The binder covers a mostly helical surface of a bacterial EthD domain-containing protein, where charged and nonpolar side chains lie beside a hydrophobic pocket lined partly by strands. It is a 119-residue nanobody, numbered sequentially along the chain.

Target sequence: MIKMVFCVKRKPSISETDFYNYWLDMHGPLVSSKVEDLGIKRYVQSHTKRADLGNTASSGRGMKQAAFDGLAEIWWDSFEHLETVLATEPGQIAGAILAEDEARFIDMEASTIFFTEEHEVVASD

Starting binder: QVQLVETGGGLVQPGGSLRLSCAASGFTISSNTMGWARQVPGKGLEWVSRIYPDGSTDYQDSVKGRFTISRDNAKSTVYLQMNSLKPEDTAVYYCAKGPGWLTGDKELWGQGTQVTVSS

All structures and binding effects described here are computed predictions, not experimental findings.

At the start, the binder's CDR3 residues Trp101 and Leu102 occupy the pocket. In CDR2, Arg50, Tyr52 and Asp58 meet the target's Glu100 and Arg104, while Pro53 rests on target Ile93. Each mutant is made from, and compared with, the best design so far, called the parent.

Y52Q, placed in CDR2 of the starting binder, shifts predicted binding very favorably. Tyr52 lies against target Glu100 and hydrogen-bonds to both it and Arg104. Gln52 keeps the bond to Glu100 and leans on target Ile97. Binder Thr33 also gains a hydrogen bond to the target's Ala96 backbone, and binder Asp54 reaches Ile97, suggesting that a slimmer side chain lets the loops settle closer. This mutant becomes the parent.

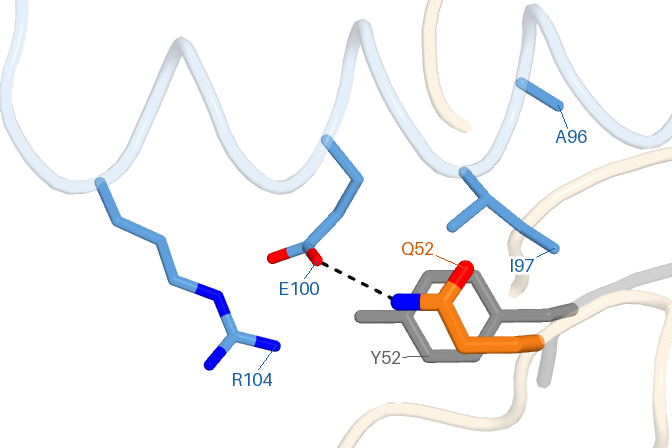
Y52Q with target Ala96, Ile97, Glu100 and Arg104, showing the old side chain in gray, the new one in orange and target residues in blue. The close-ups each come from a single predicted structure, whose polar contacts are dashed; a bond that most other predictions lack is treated as absent in the text.

W101Y in CDR3 renders the modelled binder far less sticky toward the target. Trp101 touches target Leu38, Ile74, Trp76, Leu86, Gly95, Leu98 and Ala99, and hydrogen-bonds to Glu102. The mutant has no reliable pose, but tyrosine's smaller ring probably cannot fill the pocket and supply that bond as the indole does. Trp101 stays.

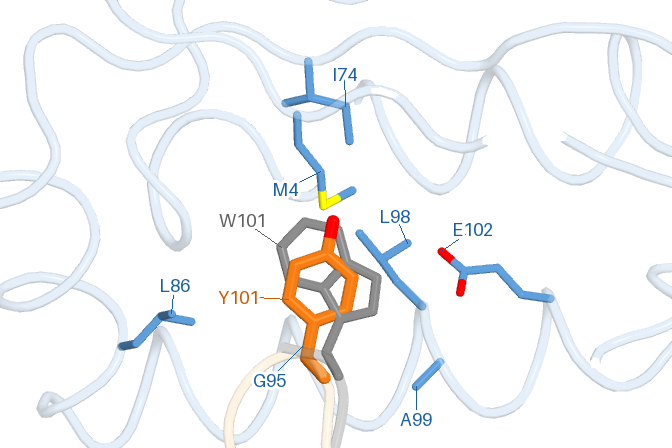
W101Y among target Met4, Ile74, Leu86, Gly95, Leu98, Ala99 and Glu102.

The binder with T33N in CDR1 and G100H in CDR3 is a much weaker predicted hit than the parent. Thr33 bonds to the target's Ala96 backbone and touches Glu100, whereas Gly100 only grazes target Ala99. The mutant cannot be placed with confidence, and this pairing does not separate the two effects. Neither substitution is kept.

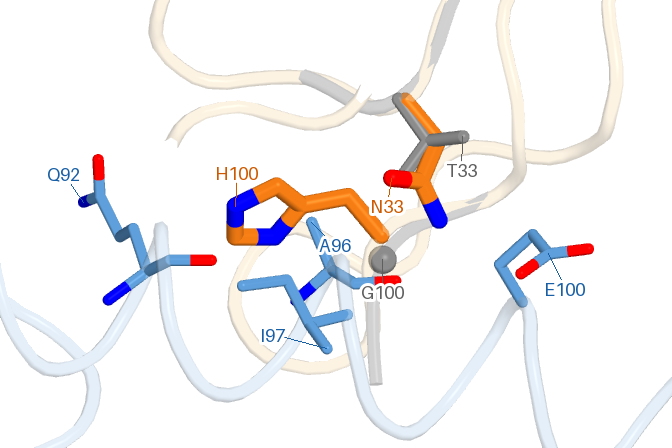
T33N and G100H laid onto the parent's pose, with target Gln92, Ala96, Ile97 and Glu100.

After P53A in CDR2, the binder is expected to hold the target about as tightly as the parent does. Proline touches target Ile93 and Ile97, while alanine reaches only Ile93, and binder Gln52 moves its packing from Ile97 to Glu100. The ring appears dispensable here, but with nothing gained the parent keeps Pro53.

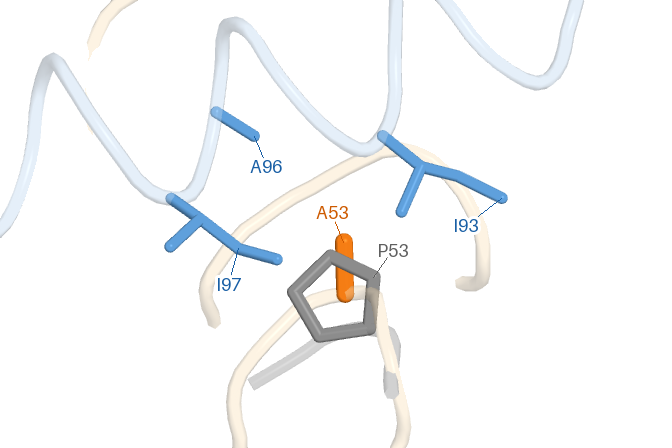
P53A beside target Ile93, Ala96 and Ile97.

If the binder acquires G100N in CDR3, the complex is predicted to be far less stable. Gly100 has only marginal contact with target Ala99, and the mutant's placement is uncertain, so contacts do not explain the loss. Glycine may allow a backbone turn or close approach that neither asparagine nor histidine can manage. It is retained.

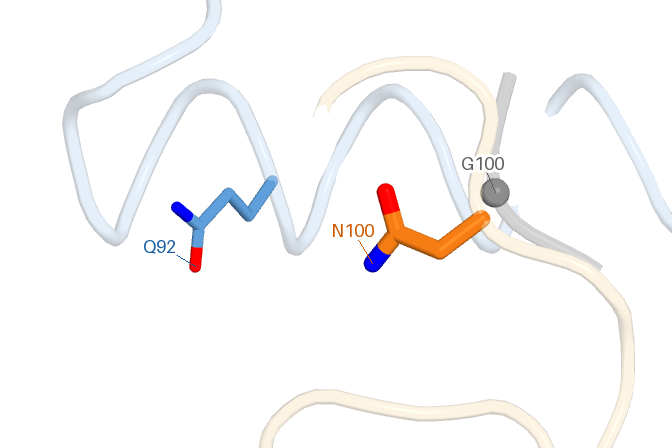
G100N laid onto the parent's pose, with target Gln92.

R50G, placed in the parent's CDR2, shifts computed binding very unfavorably. Arg50 lies against target Glu100 and forms a salt bridge with it, though it also sits near the like charge of target Arg104. Gly50 makes no lasting contact. Binder Gln52 and Pro53 leave Ile97 for Glu100 and Ala96, respectively, and binder Asp58 ends up near the similarly negative Glu100. Removing the side chain probably costs both packing and charge balance, and the substitution is dropped.

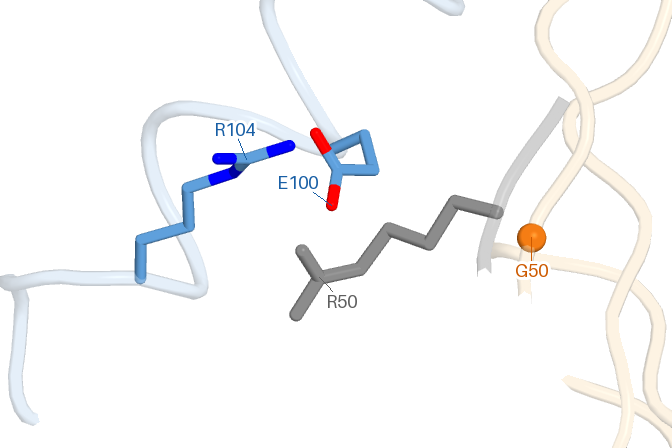
R50G with target Glu100 and Arg104.

Together, R50D in CDR2 and W101L in CDR3 render the binder far less sticky in the prediction. No dependable pose emerges. Aspartate would face target Glu100 with a like charge in place of a salt bridge, and leucine lacks tryptophan's bulk and its hydrogen bond to target Glu102. Either could account for the loss, and the parent stands.

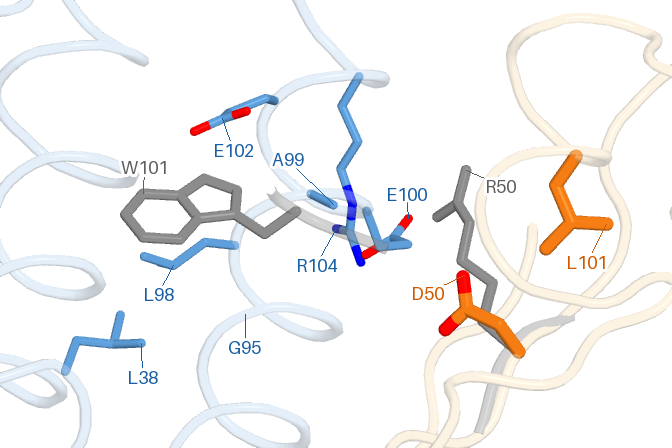
R50D and W101L laid onto the parent's pose, with target Leu38, Gly95, Leu98, Ala99, Glu100, Glu102 and Arg104.

The binder with W101I alone is a much weaker predicted hit than the parent. Its position on the target is unresolved, but a short, branched side chain is unlikely to span the pocket and cannot hydrogen-bond to target Glu102. Hydrophobicity by itself seems insufficient, so tryptophan remains.

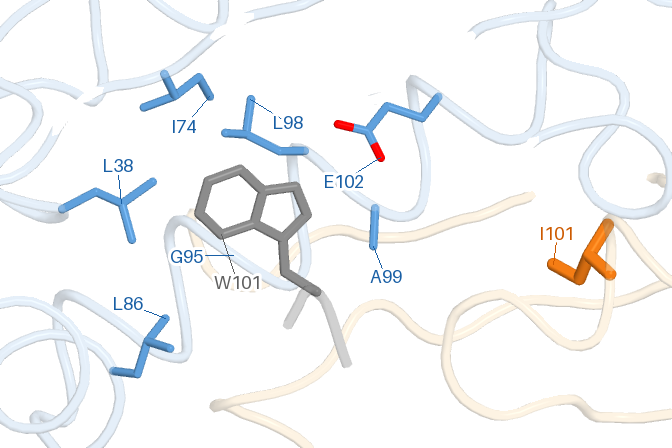
W101I laid onto the parent's pose, with target Leu38, Ile74, Leu86, Gly95, Leu98, Ala99 and Glu102.

After N32H in CDR1 and Q52Y in CDR2, the modelled binder holds on far more loosely than the parent. Asn32 merely brushes target Ala96, while Gln52 engages Ile97 and Glu100. The mutant gives no trustworthy pose. The loss agrees with the earlier preference for glutamine over tyrosine, though the histidine's share is unknown. Both substitutions are set aside.

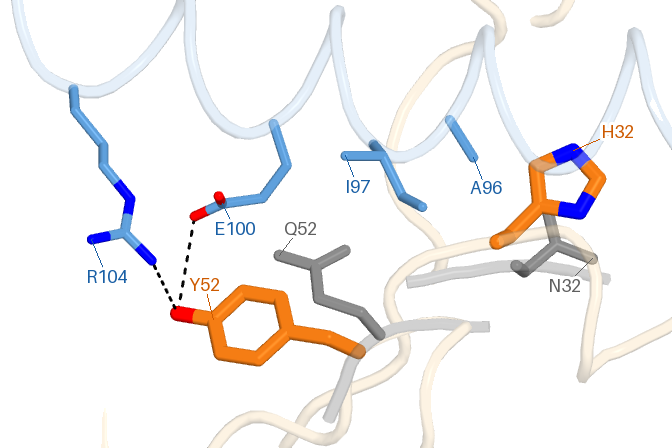
N32H and Q52Y with target Ala96, Ile97, Glu100 and Arg104.

If the binder acquires D54F in CDR2, the complex is expected to be much less stable. Asp54 rests against target Ile97, a seemingly suitable partner for phenylalanine, yet the mutant cannot be placed reliably. The ring may be too bulky, or aspartate may help shape the loop's turn. Asp54 is kept.

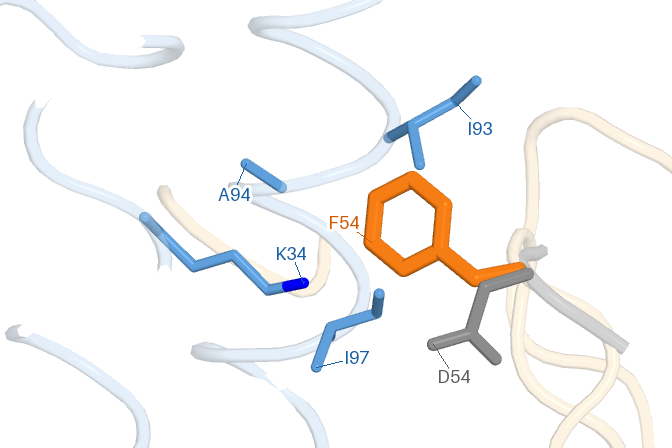
D54F laid onto the parent's pose, with target Lys34, Ile93, Ala94 and Ile97.

T33I, placed in the parent's CDR1, shifts predicted binding sharply for the worse. Isoleucine touches target Ala96, Ile97 and Glu100 but gives up threonine's hydrogen bond to the Ala96 backbone. Binder Gln52 and Asp54 both lose Ile97, so the larger nonpolar branch may gain its contacts at its neighbors' expense. Thr33 stays.

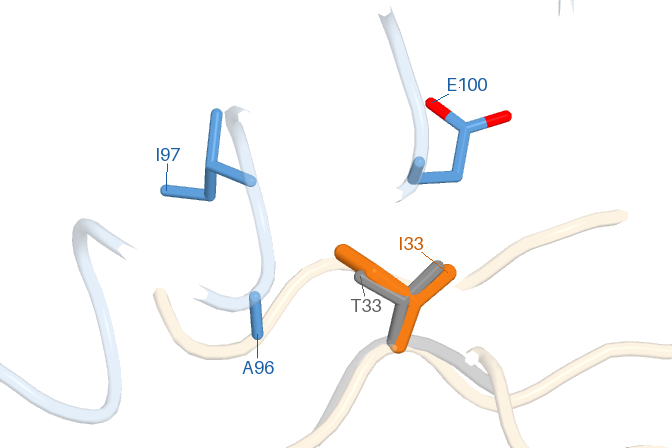
T33I beside target Ala96, Ile97 and Glu100.

R50L and Q52L, both in CDR2, render the modelled binder stickier toward the target. Leu50 still lies against target Glu100, giving up the salt bridge but also the like charge near Arg104. Leu52 only grazes Glu100, losing glutamine's hydrogen bond and its contact with Ile97. Binder Pro53 gains target Ala96, while Thr33 loses its backbone bond there. Set against R50G, this suggests that filling position 50 matters more than its charge, although neither leucine can be credited alone. The double mutant becomes the parent.

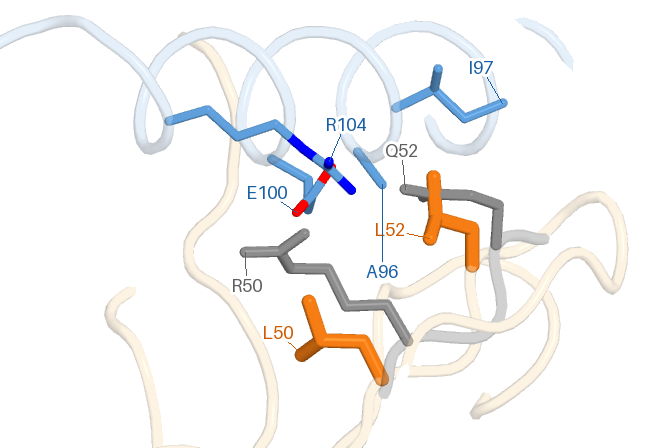
R50L and Q52L with target Ala96, Ile97, Glu100 and Arg104.

The binder with D58Q in CDR2 is a far weaker predicted hit than this parent. Asp58 forms a salt bridge with target Arg104, and Gln58 replaces it with a neutral hydrogen bond. With no other contact changing, the charge itself appears important. Asp58 is retained.

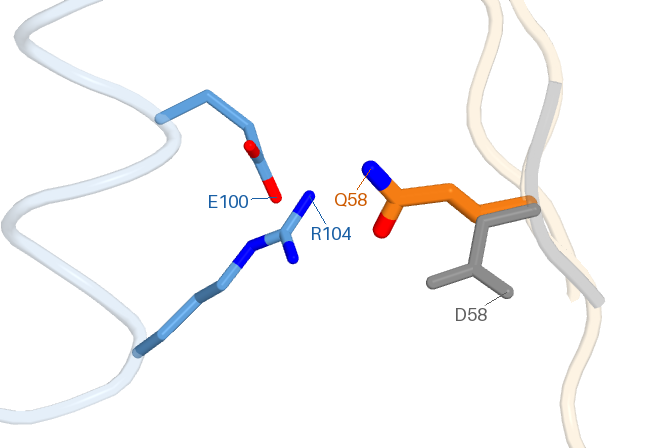
D58Q with target Glu100 and Arg104.

After T33N alone, the binder is predicted to hold on about as tightly as the parent. Here Thr33 touches only target Glu100. Asn33 keeps that contact, adds packing against Ala96 and bonds to its backbone, while binder Pro53 loses Ile97. These changes may cancel, and Thr33 stays. The tolerance points toward G100H as the problem in the earlier pair, though the parent has since changed.

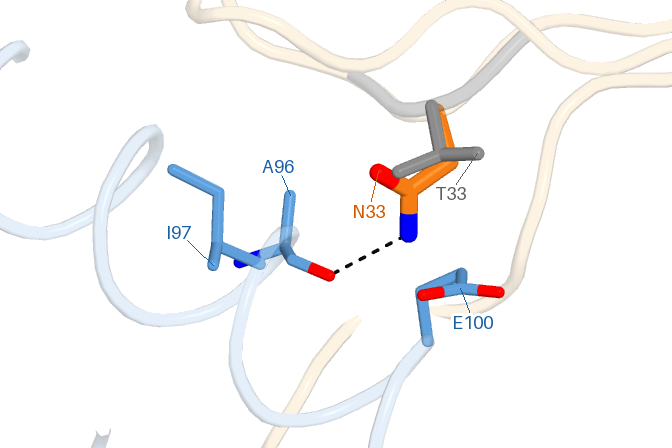
T33N beside target Ala96, Ile97 and Glu100.

If the binder acquires S31L in CDR1, the computed complex is more stable. Ser31 only skims target Glu89, Gln92, Ile93 and Ala96, whereas Leu31 settles against Glu89 and Ile93. The longer side chain probably buries nonpolar surface that serine leaves open. This substitution is carried forward.

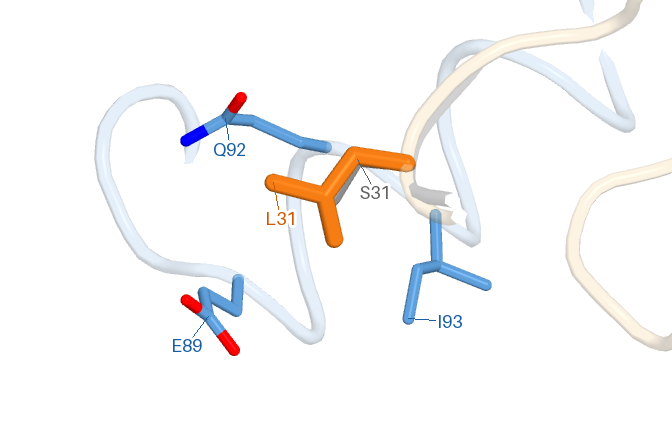
S31L with target Glu89, Gln92 and Ile93.

The best design overall carries S31L, R50L and Y52L relative to the start. It is predicted to bind far better than the starting binder, and its interface is modelled with confidence.

Final binder: QVQLVETGGGLVQPGGSLRLSCAASGFTISLNTMGWARQVPGKGLEWVSLILPDGSTDYQDSVKGRFTISRDNAKSTVYLQMNSLKPEDTAVYYCAKGPGWLTGDKELWGQGTQVTVSS

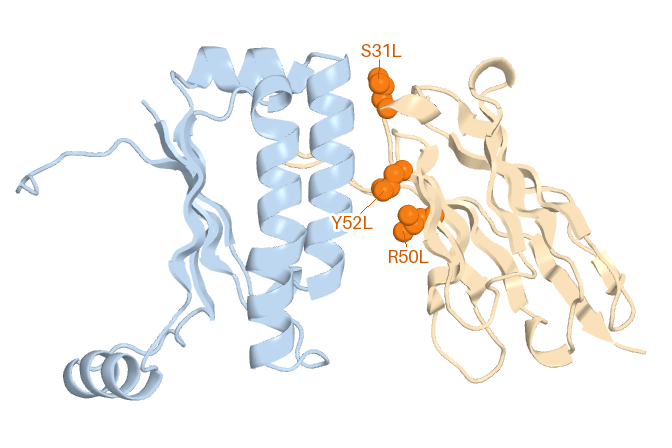
The whole final complex, with the target in pale blue, the binder in pale orange and side chains that differ from the start as orange spheres.

The predictions favor a binder anchored by Trp101, which fills the target's hydrophobic pocket and hydrogen-bonds to Glu102. Beside it, binder Leu102 covers target Met4 and Trp76, Thr103 meets target Leu86, and glycine is preferred at binder position 100. Along the target's helical face, they favor a negative charge at binder position 58 for Arg104, leucine at 31 for Glu89 and Ile93, and the leucine pair at 50 and 52 against Glu100. Binder position 33 suits a small polar residue, threonine or asparagine, and 53 accepts proline or alanine. In the binder, the predictions argue against shrinking Trp101, enlarging Gly100, emptying position 50, neutralizing Asp58, or placing isoleucine at 33, tyrosine at 52 or phenylalanine at 54.